# Side-chain replacements in a minibinder against a Vitis disease resistance protein

The target, a disease resistance protein from Vitis, possibly a single domain: MNDPVQVLQALPCLQQLALFRASVVEQMCFETSGFQKLKHLYIGLLMGLKRVNIENGALPQLETLKVGPCPQLEELPLGIRHLTPLTSLEFIDLPEELKLSMIPSKGRNYEIVEHIPNVLFLQRFSRYSTQSLRELAN

The starting minibinder, of 81 residues: SEEEKEVLKKLRKNVIVYDAKGLIVAILDKLLKLSKETLEKIAKFIEEEARRERRRGRRRRFIRFESEEEAEEYAERRFRR

The two are predicted to dock like this:
């Protein structure tokens, strides 16, 4: 199976990427030094995706990340902690357990996203419902 | 060129959308079926087109799609011209 991320991550001018729909992809990896100029990334409708690995030094200029729906996602990508310029993280239809895992002080994944000013949870078809991490913490 | 015509045919068949800011919107299942060589040719073509369009001063925003059908419709509109 050819990995299009391996080819695309070397593009020197790529600033925005949206990858949709795969049923057979269970793991996605963003490698060190990959996507040097990428500012906006959206991955969604990855119905078999279980893990996303983000190496230290990958996506060094990433400002926004949108993920979902990824109904089989087992854990948050721990490498989000490396995405220091990230200002906006949006999850679409994130499994409830993973959402609750980010609750400040109690959630096992709070430290992964603590540095991000805007963490949002969107539920499709739920009357345009959007919830922020700050609201969830209340 | 003949190589460019082949790349354009692959872009349309694989629902790959790009613009002058280097945006790529792609259906991943279709990209996974392409050889590494074809993916490299597509990537090179997209980067060159992005450089040409950047001289025109166009600005694009990140595009969010609620469904695969919306992504396909967007890609089809971009390639009908």
């Amino acid at each position: 199976m050819n990995d299009p991320v391996q080819v695309l991550q070397a593009l020197p001018c790529l600033q925005q990427l949206a990858l949709f729909r795969a049923s057979v992809v269970e793991q996605m990896c963003f490698e060190t030094s990959g996507f040097q100029k990428l500012k906006h990334l959206y991955i969604g409708l990855l119905m078999g995706l279980k893990r996303v690995n983000i190496e230290n030094g990958a996506l060094p200029q990433l400002e926004t990340l949108k993920v979902g729906p990824c109904p089989q996602l087992e854990e948050l990508p721990l490498g989000i902690r490396h995405l220091t310029p990230l200002t906006s993280l949006e999850f679409i239809d994130l499994p409830e357990e993973l959402k609750l895992s980010m609750i400040p002080s109690k959630g096992r994944n709070y430290e992964i996203v603590e540095h991000i000013p805007n963490v949002l949870f969107l539920q499709r078809f739920s009357r345009y419902s959007t919830q922020s991490l700050r609201e969830l913490a209340n | 060129s003949e190589e460019e015509k082949e790349v354009l045919k692959k872009l349309r068949k694989n629902v790959i959308v790009y613009d002058a800011k280097g945006l790529i919107v792609a259906i991943l299942d279709k990209l996974l079926k392409l050889s590494k060589e074809t993916l490299e040719k597509i990537a090179k073509f997209i980067e060159e087109e992005a450089r040409r369009e950047r001289r025109r001063g166009r600005r694009r925003r990140f595009i969010r799609f609620e469904s695969e059908e919306e992504a396909e419709e967007y890609a089809e509109r971009r390639f009908r011209r």

The site comprised an exposed target strand, Gln16 to Phe20, its flanking loops and a nearby helix. The binder's second strand paired with that edge, its second and third helices covered target Pro4, Val7 and Leu11, and its fourth helix reached target Phe20 and Arg21.

All structures were modelled, and effects on binding were computed from them rather than measured. Each mutant was compared with the parent, the best design up to that point.

## I27N, R51K and F62Y

Binder Ile27 lay against target Arg21, Arg51 grazed target Pro12 and Cys13, and Phe62 touched target Gln16 and His40. Predicted affinity increased, and this mutant became the parent. Asn27 still met target Arg21, Lys51 had no steady partner, and Tyr62 kept only target His40. Binder Glu68 gained a salt bridge to target Arg124, which may have helped, but no single replacement could be credited.

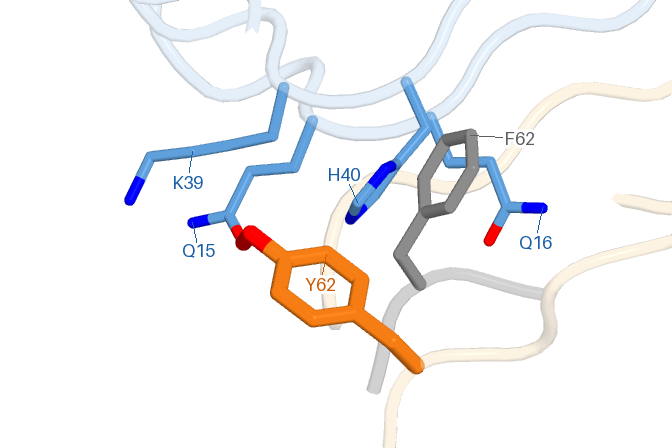
F62Y near target Gln16 and His40, with the old side chain gray, the new one orange and target residues blue. Here and below, any dashes link polar atoms that lie close in one sampled model; some don't hold up in repeat predictions, and the text doesn't count them.

## L28A and F65V

Binder Leu28 packed against target Pro4 and Ala22, while Phe65 brushed target Gln16, Tyr42 and Lys66. Computed binding went down. The binder shifted, Ala28 lost target Pro4, and Val65 made no lasting contact. A methyl group probably covered too little of the nonpolar patch.

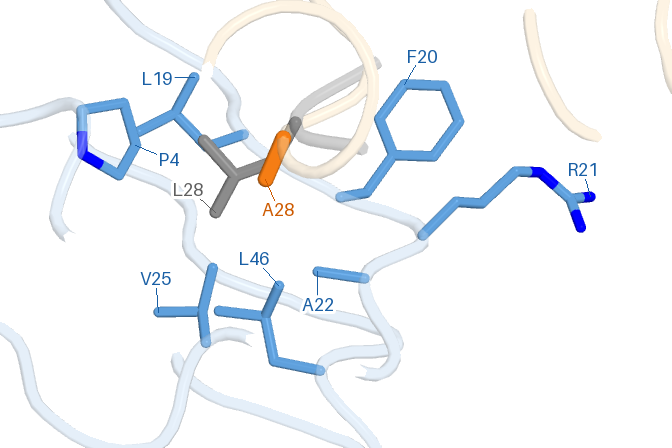
L28A among target Pro4, Phe20 and Ala22.

## R64Y and F65L

Binder Arg64 formed a salt bridge with target Glu90; Phe65 was peripheral. Predicted affinity was essentially unchanged, so the parent stayed. Neither new side chain engaged the target, but binder Glu69 and Glu73 paired with target Arg21, perhaps offsetting the lost bridge.

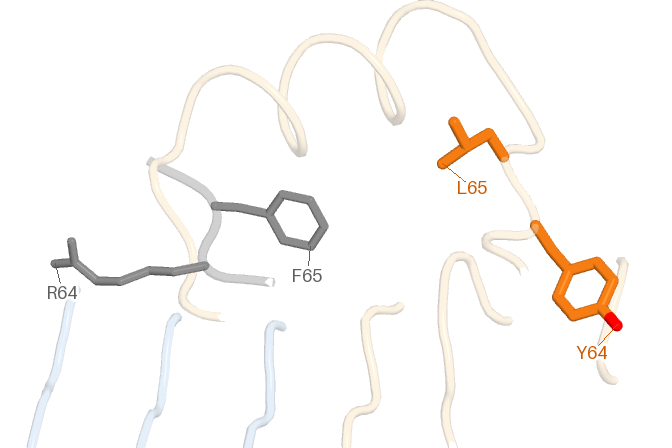
R64Y and F65L, with no target residue near enough to draw.

## L28E, E68M and E69Y

Binder Leu28 covered target Pro4 and Ala22, Glu68 bridged target Arg21 and Arg124, and Glu69 skimmed target Arg124 and Phe125. Computed binding went down sharply, and no reliable bound arrangement emerged. Placing a carboxylate on a nonpolar patch and removing salt bridges could both have been costly.

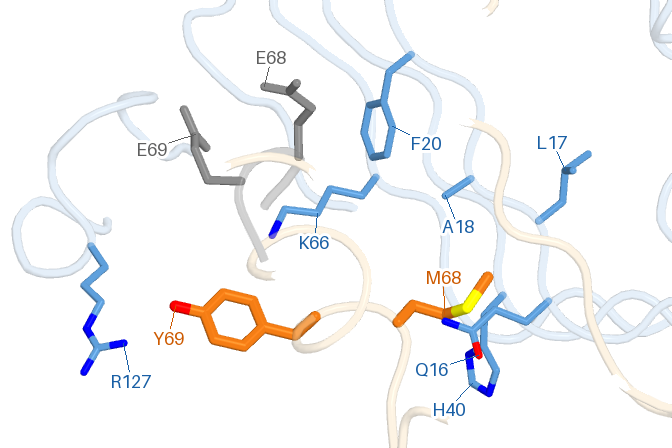
E68M and E69Y, overlaid on the parent's pose, with target Phe20, Lys66 and Arg127.

## L28I and L39I

Binder leucines 28 and 39 both touched target Pro4, along with target Ala22 and Val7, respectively. Predicted affinity decreased. Ile28 reached additional residues, but Ile39 lost target Pro4, and binder residues 32 and 34 lost their backbone hydrogen bonds to target Asn2. Isoleucine branches closer to the backbone than leucine, which may have disturbed helix packing.

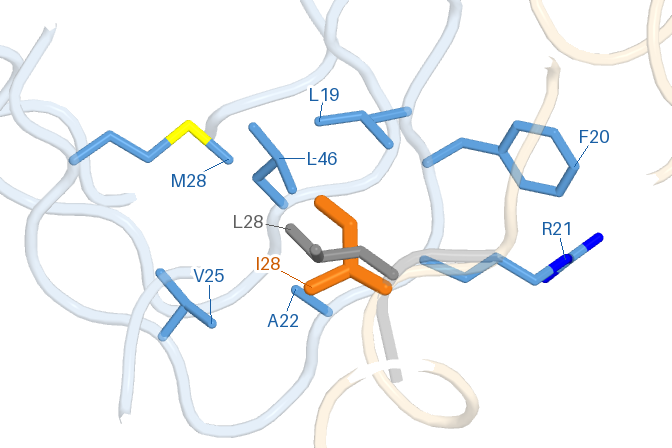
L28I beside target Leu19, Phe20 and Ala22.

## L28F and A43I

Binder Leu28 rested on target Pro4 and Ala22, and Ala43 on target Leu11. Computed binding held about level, and the parent was retained. Phe28 extended to target Val5, Leu19, Val25 and Met28, and Ile43 to target Leu8. However, the binder moved, losing contacts with target Val7 and Pro12, which possibly cancelled the added burial.

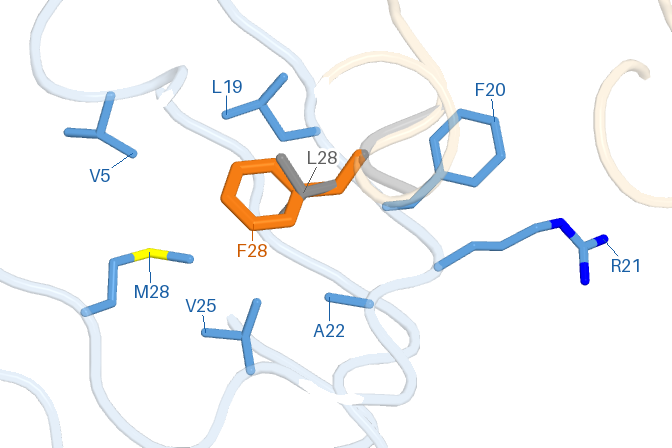
L28F among target Val5, Leu19, Val25 and Met28.

## S35Y, S67F and E69Y

All three binder positions were marginal: Ser35 near target Asn2, Ser67 near target Tyr42 and Lys66, and Glu69 near target Arg124 and Phe125. Predicted affinity decreased steeply, leaving no dependable model of the complex. The old contacts did not explain this, though the aromatic rings may have crowded the interface or the binder's fold.

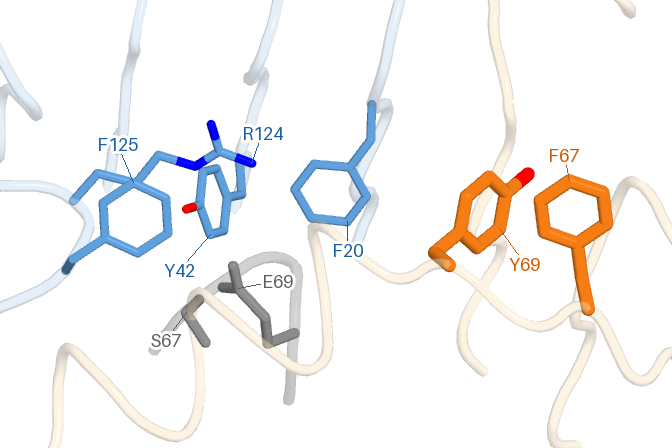
S67F and E69Y, overlaid on the parent's pose, near target Tyr42, Arg124 and Phe125.

## E47K and I63V

Binder Glu47 leaned on target Pro12, and the backbone of Ile63 hydrogen-bonded to target Gln16. With computed binding little changed, the parent stood. Both interactions survived, presumably because neither depended on a particular charge or side-chain tip.

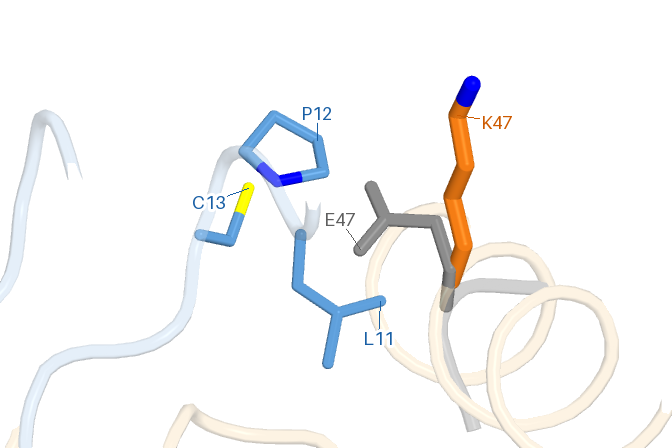
E47K beside target Leu11, Pro12 and Cys13.

## V25S, L34M and A43S

Binder Val25 sat on target Ala18 and Phe20, the Leu34 backbone bonded to target Asn2, and Ala43 met target Leu11. Computed binding went far down, and the complex could not be modelled with confidence. The serines plausibly placed hydroxyls against surfaces unable to hydrogen-bond with them.

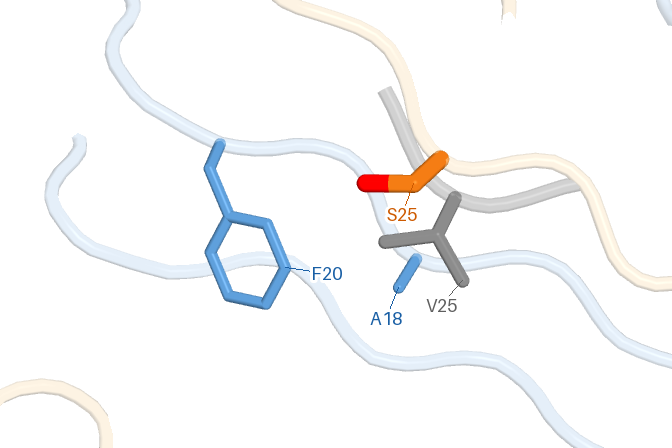
V25S with target Ala18 and Phe20.

## L34H and S67V

Binder Leu34 held target Asn2 through its backbone, while Ser67 scarcely reached target Tyr42 and Lys66. Predicted affinity decreased. Neither replacement kept a steady contact, the binder shifted, and its Gly22 lost backbone pairing with target Gln15 and Gln16. Leucine may have helped shape the loop facing target Asn2.

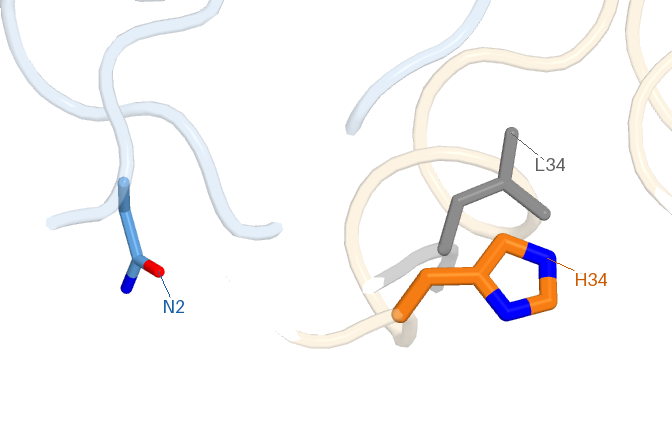
L34H near target Asn2.

## D29L and Y62F

Binder Asp29 touched target Ala22 and hydrogen-bonded to the backbones of target Arg21 and Ser23; Tyr62 lay against target His40. A large decrease in predicted affinity followed. Leu29 kept only the backbone bond to target Arg21, and Phe62 lost contact. Leucine cannot accept a side-chain hydrogen bond, a likely cost, although the restored phenylalanine may have contributed.

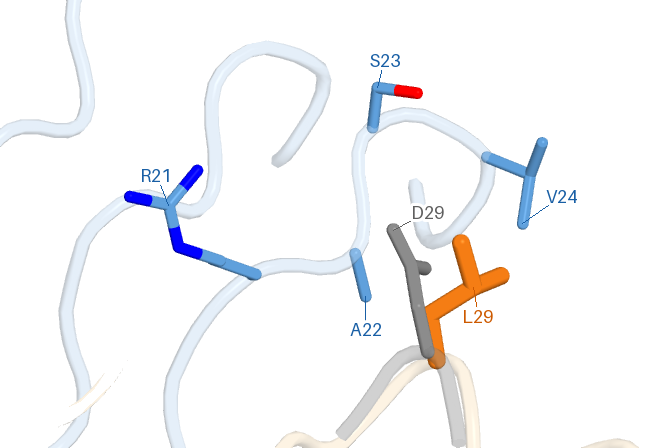
D29L beside target Arg21, Ala22 and Ser23.

## V25M, L31Y and E47I

Binder Val25 contacted target Ala18 and Phe20, Leu31 engaged target Asn2 and Pro4, and Glu47 touched target Pro12. Computed binding went down markedly, with no trustworthy placement of the binder. The larger side chains at 25 and 31 may not have fitted.

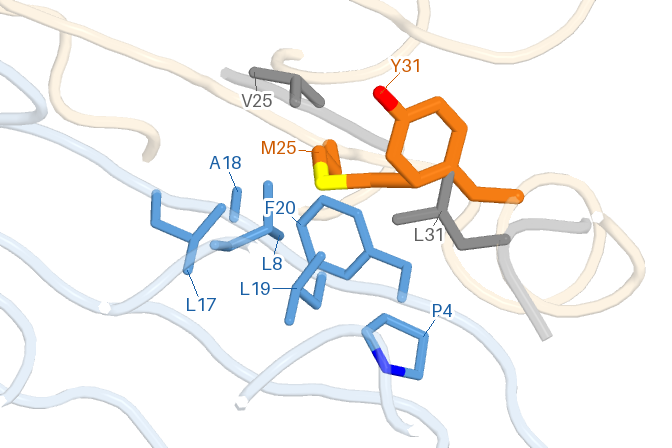
V25M and L31Y, overlaid on the parent's pose, near target Pro4, Ala18 and Phe20.

## V25L and E69Q

Binder Val25 faced target Ala18 and Phe20, and Glu69 hardly touched target Arg124 and Phe125. Predicted affinity decreased. Leu25 kept both partners and Gln69 had none, while binder Gly22 lost its strand pairing. The longer leucine perhaps pushed the strands out of alignment.

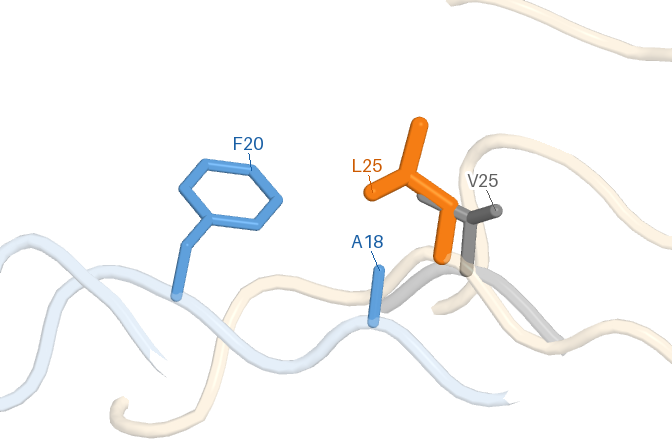
V25L against target Ala18 and Phe20.

## V25A and L34Y

Binder Val25 packed against target Ala18 and Phe20, and the Leu34 backbone bonded to target Asn2. Computed binding went down substantially. Tyr34 preserved that bond, but Ala25 only grazed its partners, and binder Gly22 again came unpaired. Valine's size and preference for strands seemed to suit this position, although it was never replaced alone.

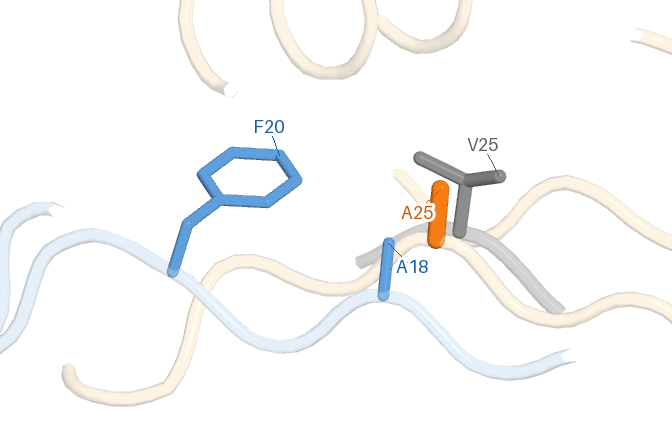
V25A facing target Ala18 and Phe20.

## I63R and A75K

The backbone of binder Ile63 bonded to target Gln16, whereas Ala75 had no steady target contact. Computed binding went up, making this mutant the parent. Neither new residue held the target. Instead, the binder shifted, bringing its Ile16 onto target Phe20, Arg77 onto target Tyr42 and Phe79 onto target Gln16. The benefit was probably indirect, and came despite lost hydrogen bonds to target Asn2.

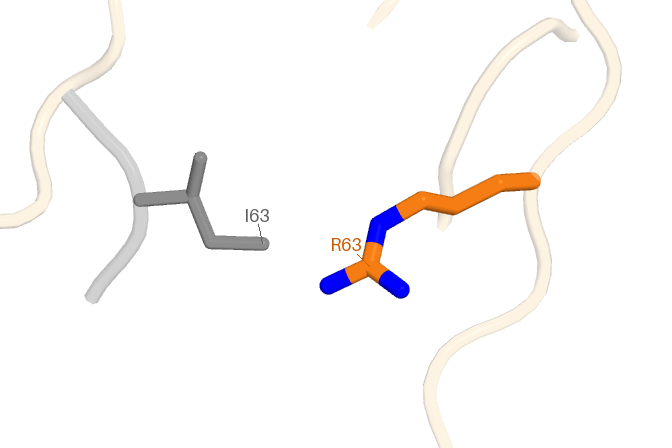
I63R, with no target residue near enough to draw.

## V25L and E70I

In the new parent, binder Val25 still covered target Ala18 and Phe20, and Glu70 had no lasting target partner. Predicted affinity decreased greatly. Leu25 retained its contacts and Ile70 made none, but the binder moved, and its Arg77 and Phe79 lost packing interactions. Extra length at position 25 may again have been disruptive.

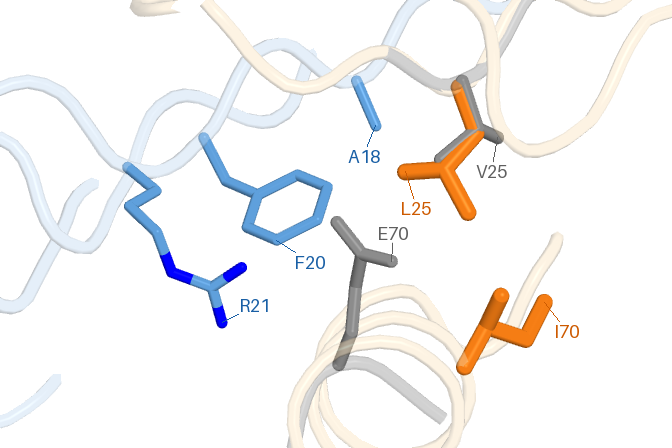
V25L and E70I with target Ala18, Phe20 and Arg21.

## R77Q and F79W

Binder Arg77 lay on target Tyr42, close to the like-charged target Arg124. Phe79 spanned target Gln16 to Ala18 and His40 to Tyr42. Predicted affinity increased, and the mutant became the parent. Gln77 packed against target Ala18, Phe20 and Tyr42, Trp79 hydrogen-bonded to target Thr64, and binder Glu76 paired with target Arg124. Relieved repulsion and the indole's hydrogen-bond donor could both have helped.

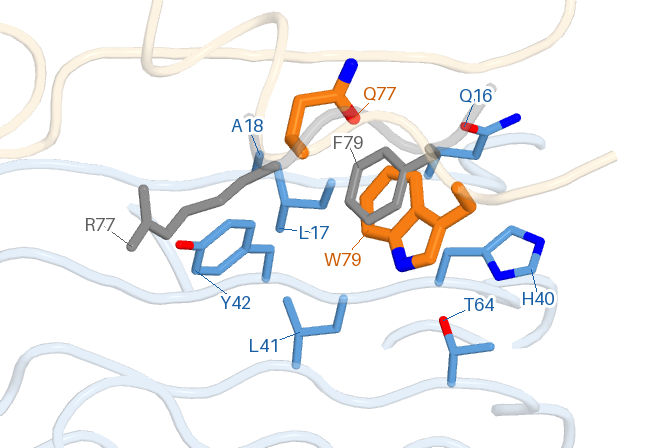
R77Q and F79W among target Ala18, His40, Tyr42 and Thr64.

## K51R and R54L

Binder Lys51 had no steady target contact, and Arg54 just brushed target Cys13. Computed binding went down. Neither new residue engaged the target, and binder Leu32 lost target Met1. These small changes offered no clear explanation.

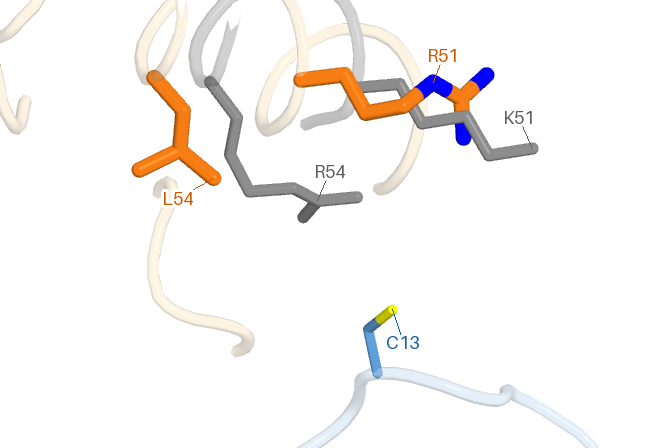
K51R and R54L with target Cys13.

## What the predictions favor

The best design carried I27N, R51K, F62Y, I63R, A75K, R77Q and F79W. Its interface was modelled confidently, and its predicted affinity far exceeded that of the starting binder.

Final sequence: SEEEKEVLKKLRKNVIVYDAKGLIVANLDKLLKLSKETLEKIAKFIEEEAKRERRRGRRRRYRRFESEEEAEEYKEQRWRR

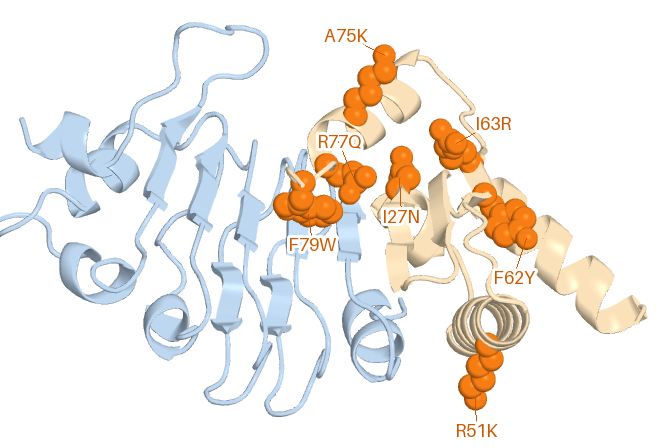
The final complex, with the target pale blue, the binder pale orange and the replaced side chains as orange spheres.

The predictions favored backbone pairing of binder residues 22, 24 and 26 with target Gln15 to Phe20, with compact, branched Val25 over target Ala18 and Phe20. Binder leucines 28, 31, 32 and 39 supplied nonpolar cover for target Pro4, and a mutant with phenylalanine at 28 was tolerated. Binder Asp29 suited the target's Arg21 to Ser23 loop, and Leu34 was best retained.

Toward the binder's C-terminus, the models favored glutamates facing target Arg21 and Arg124, neutral Gln77 beside target Tyr42, and Trp79 offering packing and a hydrogen bond to target Thr64. They argued against resizing binder Val25, putting polar groups on the nonpolar patches, crowding the rim with aromatics or placing positive charge near target Arg124. Because replacements always came in groups, these preferences remained inferences.